# Substitutions in a minibinder against a Perkinsus ubiquitin-like domain-containing protein

The binder covered a patch of β-strands on its target, a ubiquitin-like domain-containing protein from Perkinsus. Aromatic side chains formed the middle of the patch, with acidic and polar groups around its rim.

Target sequence: MQEVTVVPPPPPPLLLFVVNVKTAATVWIEVSQSDKVSMLKNYTLKKTGIPVEEQILLHSGEELKDEYVLRDCAAALQDNNVVHLVDRRDAPGEITAEEAVTGEAVPAAAHTNN

Starting binder, 79 residues: DEEALREVEAIAARYGDEDARHLAKFVRNLYRQRRERGESLSWVLSRFRYGRRLLPNGDPRLFDEVERVVERFAREEAQ

Co-folded model of the target and the binder:
């Protein structure tokens, strides 16, 4: 057998379960770790029909922001991880009110500045 | 784990669609994570069943065939 080329193959895409928190509907999404979260939202749109601008993606309790590259997210995404999908249209007032209430009770780490 | 994955991948190849490819990748990830984390084959079966519950619209024949392989290897380890 001839030697394989020097350039290593790129890492395989991540496989994620994207779970709609309201409906519990789940889709498999493949995405490269070099992709931005905005690309993950595009793939999610293709499978769910939910517009990108209405999608809030959550992993480990933190929002995945559009500009982040997946491998650089603070809570590193791994294969078979669950990403929660919130559709802003489904209950924006409930989510906002819940965030505002829970924001008042933000974990002690947010108070370390004092 | 290689023998179990060979059987799962053969099942997925027989079905030949995107869902089968994703299922095989899901299982490959489970066996890799098992080795990395020092978990049992029963852990793989548990994680497979959890993932299956998230996907109720999956082809039950495909999922049953794959589950039987994962279950068989978990059972053999437990004995």
């Amino acid at each position: 057998m001839q030697e394989v080329t020097v350039v290593p193959p790129p890492p395989p895409p991540l496989l994620l379960f994207v779970v709609n928190v309201k409906t519990a509907a789940t889709v498999w999404i493949e995405v490269s770790q070099s992709d931005k979260v905005s690309m993950l939202k595009n793939y999610t749109l293709k499978k769910t029909g939910i517009p990108v601008e209405e999608q809030i993606l959550l992993h480990s309790g933190e929002e995945l922001k559009d500009e982040y590259v997946l491998r650089d997210c603070a809570a590193a995404l791994q294969d078979n991880n669950v990403v929660h999908l919130v559709d802003r249209r489904d209950a924006p007032g409930e989510i906002t009110a819940e965030e505002a209430v829970t924001g008042e009770a933000v974990p002690a780490a947010a108070h370390t500045n004092n | 784990d290689e023998e179990a994955l060979r059987e799962v991948e053969a099942i997925a190849a027989r079905y030949g669609d995107e869902d089968a490819r994703h299922l095989a990748k899901f299982v490959r990830n489970l066996y890799r994570q098992r080795r990395e984390r020092g978990e049992s084959l029963s852990w793989v079966l548990s994680r497979f069943r959890y993932g299956r519950r998230l996907l109720p619209n999956g082809d039950p024949r495909l999922f049953d065939e794959v589950e039987r392989v994962v279950e068989r290897f978990a059972r053999e380890e437990a004995q």

The binder's second helix lay across target Leu15, Phe17 and Trp28, reaching Glu30 and the loop at Asp79 and Asn80. All the effects below came from evaluating the interfaces of computed structures, so neither structures nor outcomes were measured. Each step made one substitution in the reference, meaning the best design up to that point.

## Step 1: K25Q

Predicted binding after K25Q deteriorated. On helix 2, binder Lys25 had formed a salt bridge with target Glu30 and a hydrogen bond to the Pro13 backbone. Glutamine kept only the contact with target Leu15, and binder His22 also lost hold of Glu30. This acidic edge seemed to prefer a long, positive side chain, and lysine stayed.

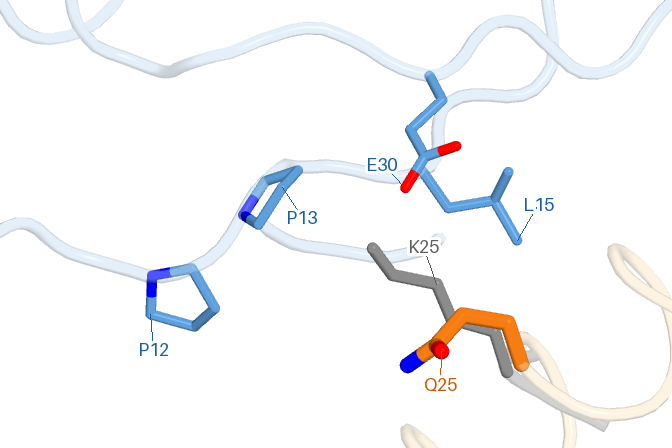
K25Q, with the old side chain gray, the new one orange, and target Pro12, Pro13, Leu15 and Glu30 blue. Only one of the repeated predictions is pictured each time, with dashes for its possible hydrogen bonds; only those that persist from model to model count as bonds in the text.

## Step 2: E18V

As for E18V, the binder ended up binding worse in the prediction. Binder Glu18, on helix 2, had grazed target Lys47. Valine found no steady partner, and binder His22 lost its hydrogen bond to target Glu30. Lost charge attraction or valine's poor fit to helices may have contributed. The substitution was dropped.

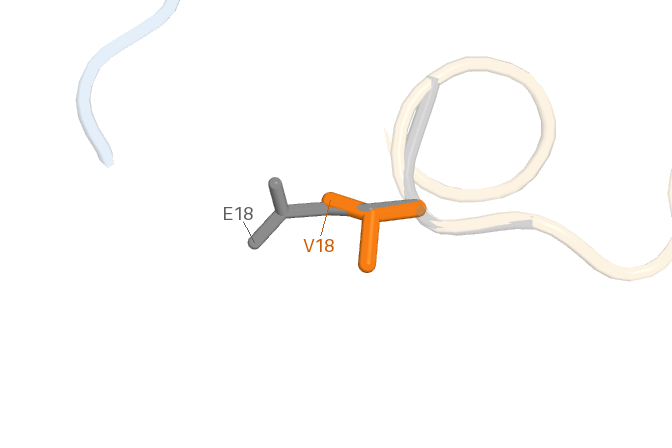
E18V, with the old binder overlaid on the new pose and no target residue near enough to draw.

## Step 3: L23S

L23S made the modelled binder bind the target worse and was discarded. Serine still touched target Trp28 from helix 2, but a small polar group probably covered the indole ring less well than leucine. The hydrogen bond from binder Arg37 to target Gln78 also disappeared.

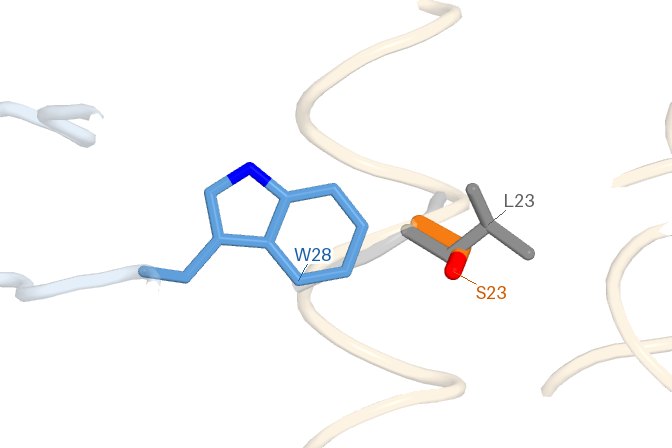
L23S beside target Trp28, with the old binder overlaid on the new pose.

## Step 4: L55M

Computed binding after L55M improved, and this design became the reference. In the loop after helix 3, methionine met the same target residues as leucine had: Phe17, Thr26 and Trp28. The contacts therefore did not explain the gain, though a flexible, unbranched chain may have settled better among the rings.

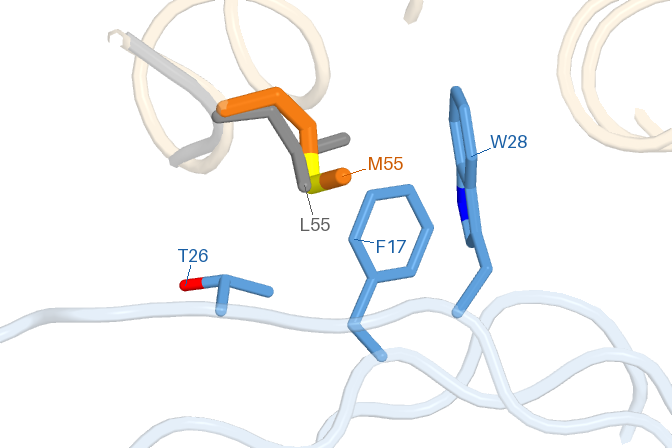
L55M with target Phe17, Thr26 and Trp28, the old binder overlaid on the new pose.

## Step 5: R47Q

With R47Q, the binder was expected to bind about as well as before, so the reference stood. Binder Arg47, on helix 3, had only brushed target Thr112, near the end of the chain. Glutamine gave up that apparently dispensable contact.

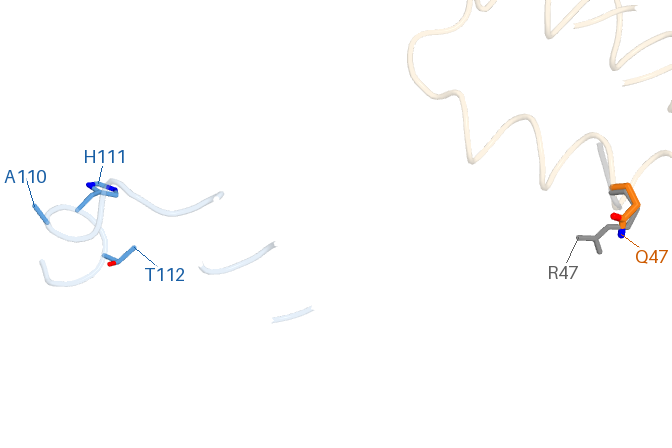
R47Q near target Ala110, His111 and Thr112.

## Step 6: L23V

L23V weakened predicted binding and was not kept. Valine still rested against target Trp28, but binder Phe26, a helical turn away, no longer did. Taken with the serine result, this suggested that position 23 needed leucine's reach, and that being hydrophobic was not enough.

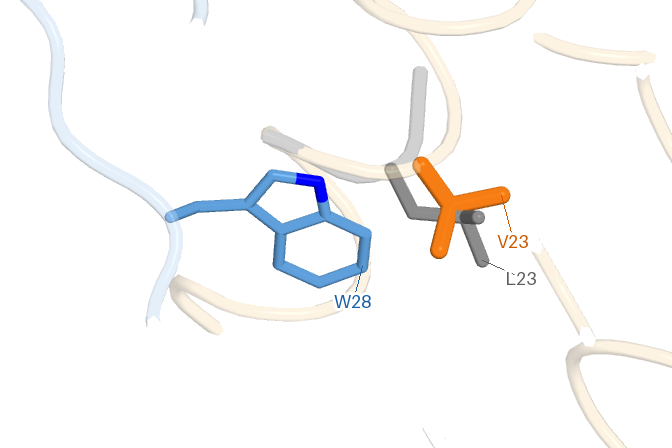
L23V beside target Trp28.

## Step 7: F63E

Modelled binding after F63E deteriorated sharply. Binder Phe63 had reached from helix 4 to target Trp28, whereas glutamate made no lasting target contact. Putting a charge in this nonpolar cluster probably carried a desolvation cost on top of the lost aromatic packing. Phenylalanine stayed.

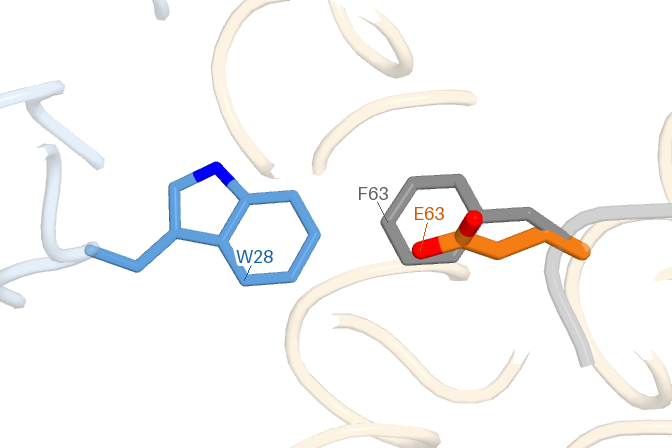
F63E beside target Trp28.

## Step 8: E18S

As for E18S, the binder ended up with weaker predicted binding, and glutamate was retained. In the current reference, binder Glu18 formed a salt bridge with target Lys47. Serine lost it, and binder Asn29 lost its hydrogen bond to target Asp79. Both serine and valine removed a negative charge, a plausible common cause.

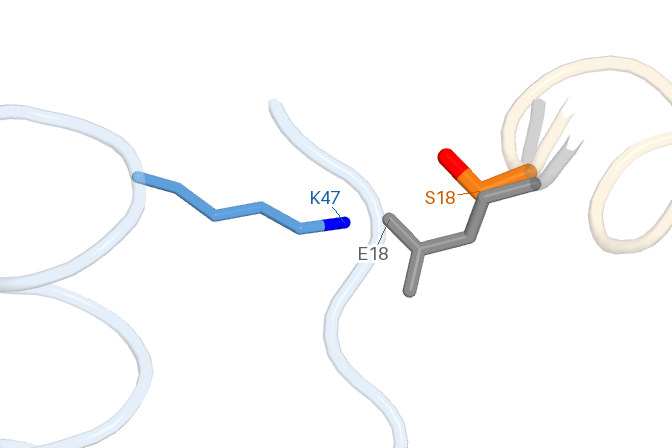
E18S near target Lys47.

## Step 9: R47N

R47N made no real difference to computed binding and was not adopted. Asparagine lay against target Ala108 and hydrogen-bonded to its backbone, replacing the faint contact with Thr112. An added hydrogen bond can earn little, perhaps because both partners must first give up water.

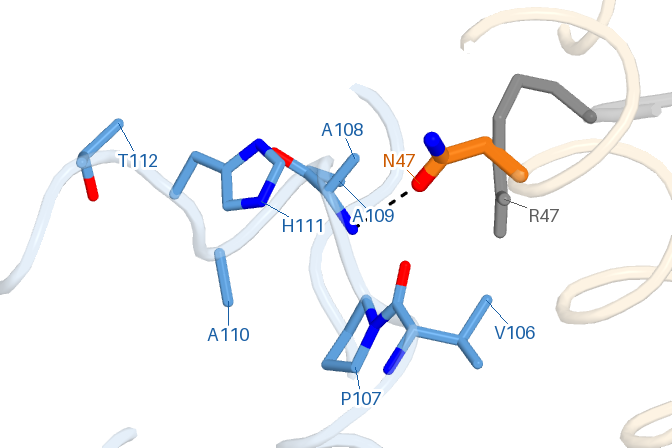
R47N alongside the target stretch from Val106 to Thr112.

## Step 10: D19Q

Predicted binding after D19Q deteriorated greatly, so aspartate stayed. Both side chains only skimmed target Trp28, leaving the loss unexplained by contacts. Binder Asp19 sat early in helix 2 and might have stabilized the local structure.

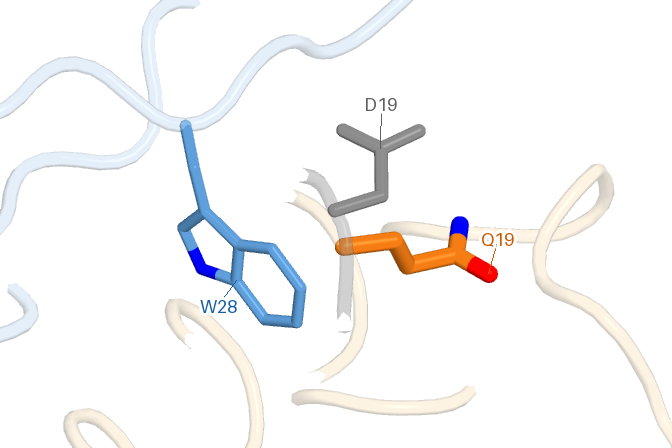
D19Q near target Trp28.

## Step 11: N29Q

With N29Q, the binder fared far worse in the prediction and was set aside. On helix 2, binder Asn29 had nestled against target Asp79 and Asn80, hydrogen-bonding to both. The variant could not be placed reliably on the target, so its contacts were unknown. One extra methylene may have pushed the amide past its partners.

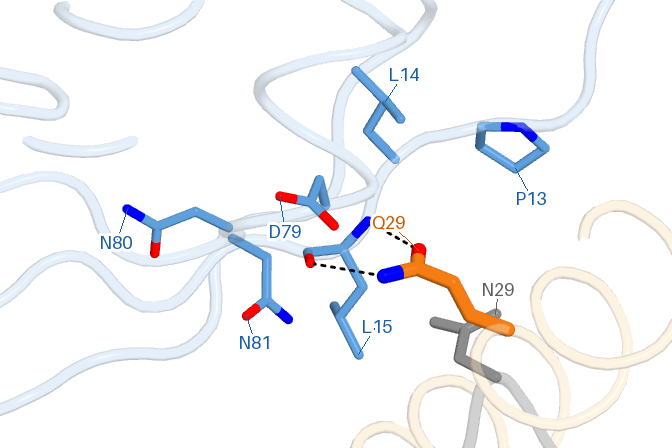
N29Q with target Pro13 to Leu15 and Asp79 to Asn81.

## Step 12: Y50L

Y50L left expected binding about the same, and the reference was unchanged. Binder Tyr50, on helix 3, had made glancing contact with target Ala110, and leucine made none that persisted. The ring apparently added little to the interface.

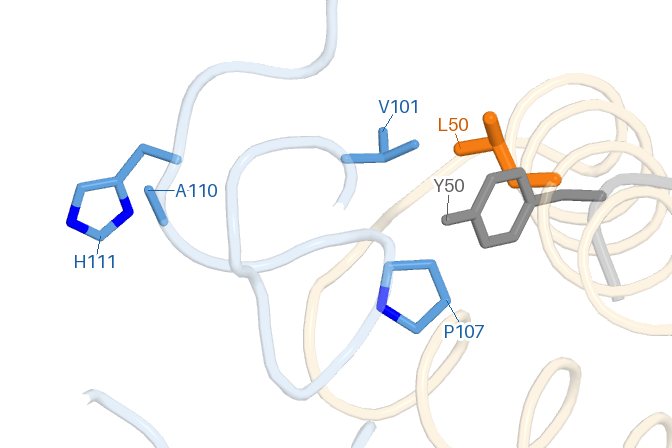
Y50L near target Val101, Pro107, Ala110 and His111.

## Step 13: W43F

Modelled binding after W43F remained comparable. Neither aromatic side chain engaged the target steadily from this helix 3 position, which probably explained the tolerance. Tryptophan stayed in the reference.

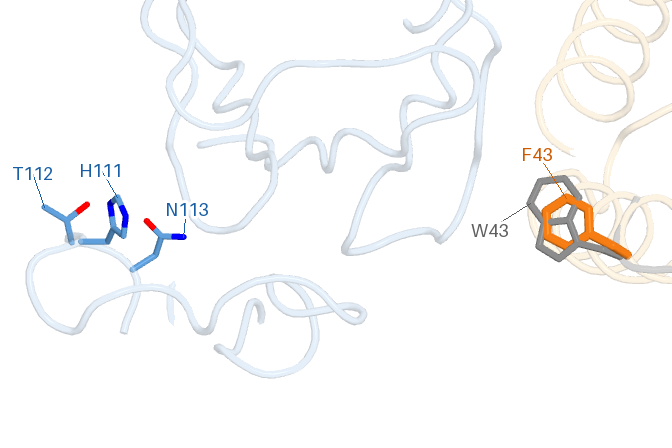
W43F near target His111, Thr112 and Asn113.

## Step 14: L23Y

As for L23Y, the binder was predicted to bind much worse, and leucine was kept. Tyrosine still contacted target Trp28, but the binder shifted: its Phe63 left Trp28, and its Glu18 lost the salt bridge to target Lys47. Where serine and valine had seemed too small, tyrosine seemed too bulky.

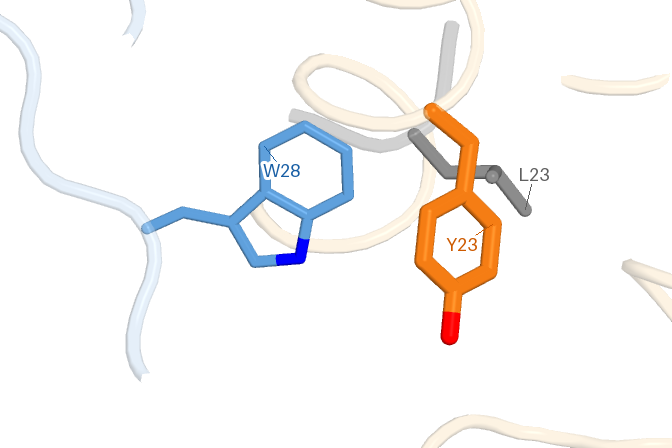
L23Y beside target Trp28.

## Step 15: R37N

R37N left the binder's computed affinity much as it was and was not carried forward. Binder Arg37, late in helix 2, had hydrogen-bonded to target Gln78 in the starting design but only grazed it in the reference. Asparagine lost that already marginal contact.

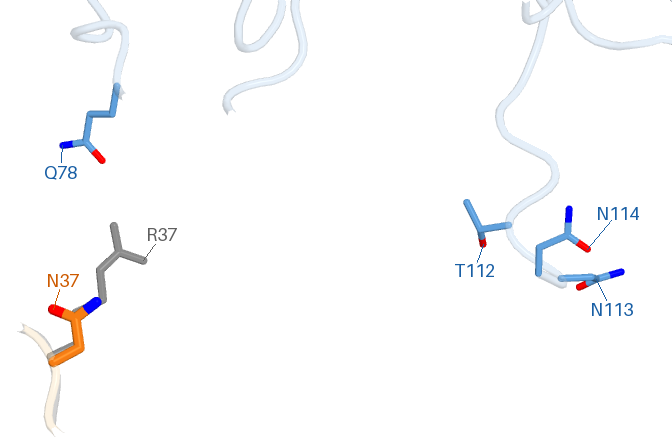
R37N with target Gln78 and Thr112 to Asn114.

## Step 16: H22L

Predicted binding after H22L remained comparable, and histidine stayed. Leucine kept the packing against target Trp28 and Glu30 but lost the Leu15 contact and the hydrogen bond to Glu30. The bridge from binder Glu18 to target Lys47 went too. Better nonpolar contact with Trp28 may have compensated, or those bonds were individually worth little.

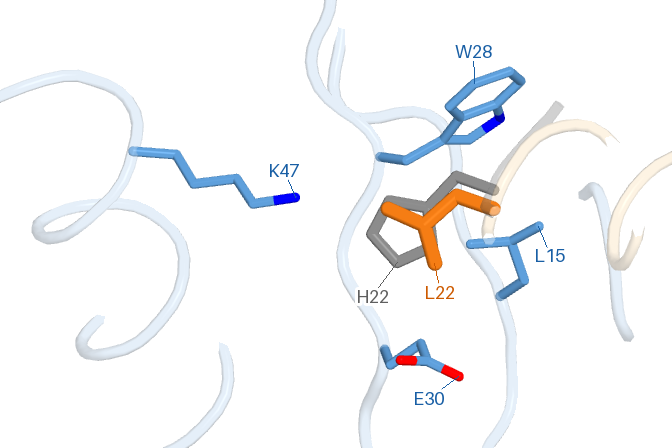
H22L among target Leu15, Trp28, Glu30 and Lys47.

## Step 17: R37Q

With R37Q, the modelled binder ended up binding about as well as before, so the reference held. Like asparagine, glutamine lost the light touch on target Gln78, again suggesting that this position was peripheral.

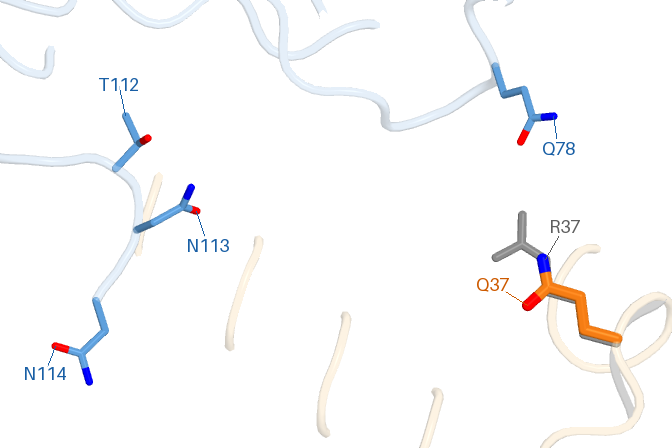
R37Q with target Gln78 and Thr112 to Asn114.

## Step 18: P56A

P56A made the binder bind the target better in the prediction, giving a new reference. Neither proline nor alanine steadily contacted the target from this loop position, but neighbouring binder Met55 gained a contact with target Val27. Removing proline's backbone constraint may have let the loop seat the methionine more closely.

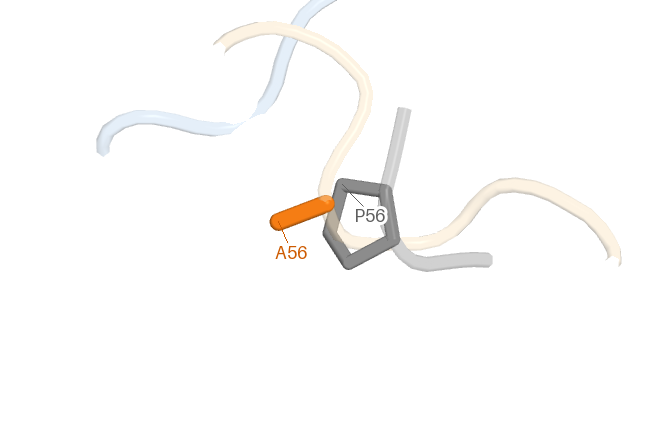
P56A, with no target residue near enough to draw.

## The resulting design

The best design carried L55M and P56A, and its predicted binding was far better than that of the starting binder.

Final sequence: DEEALREVEAIAARYGDEDARHLAKFVRNLYRQRRERGESLSWVLSRFRYGRRLMANGDPRLFDEVERVVERFAREEAQ

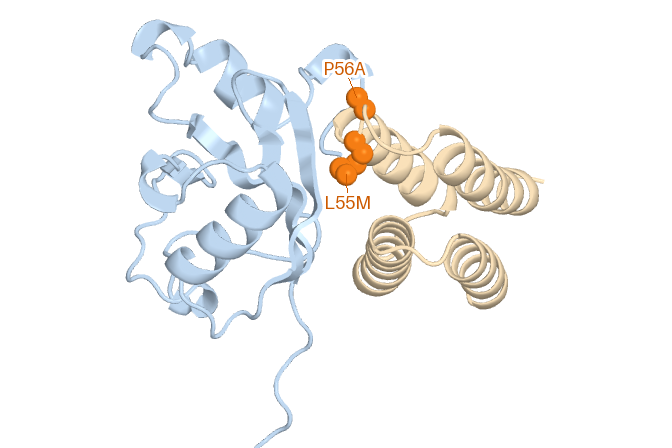
The whole final complex, with the target pale blue, the binder pale orange, and the L55M and P56A side chains as orange spheres.

## What this target wanted from a binder

The predictions favored closely fitted nonpolar cover for target Phe17 and Trp28, supplied by binder Leu23, Phe26, Leu54, Met55 and Phe63. Leucine beat both smaller and larger residues at 23. Methionine beat leucine at 55, especially with alanine rather than proline beside it.

Around that core, they favored complementary polar groups. Binder Arg21 and Lys25 paired with target Glu30, binder Glu18 with target Lys47, and binder Arg32 and Gln33 with target Asp79. The short amide of binder Asn29 fitted the target loop at Asp79 and Asn80.

The changes to avoid, judging by the largest predicted losses, were a negative charge at binder position 63, a bulky ring at 23, a longer amide at 29 and glutamine in place of Asp19. Neutral replacements at 18 and 25 also cost predicted affinity. Positions 22, 37, 43, 47 and 50 tolerated the substitutions tried but gained nothing from them.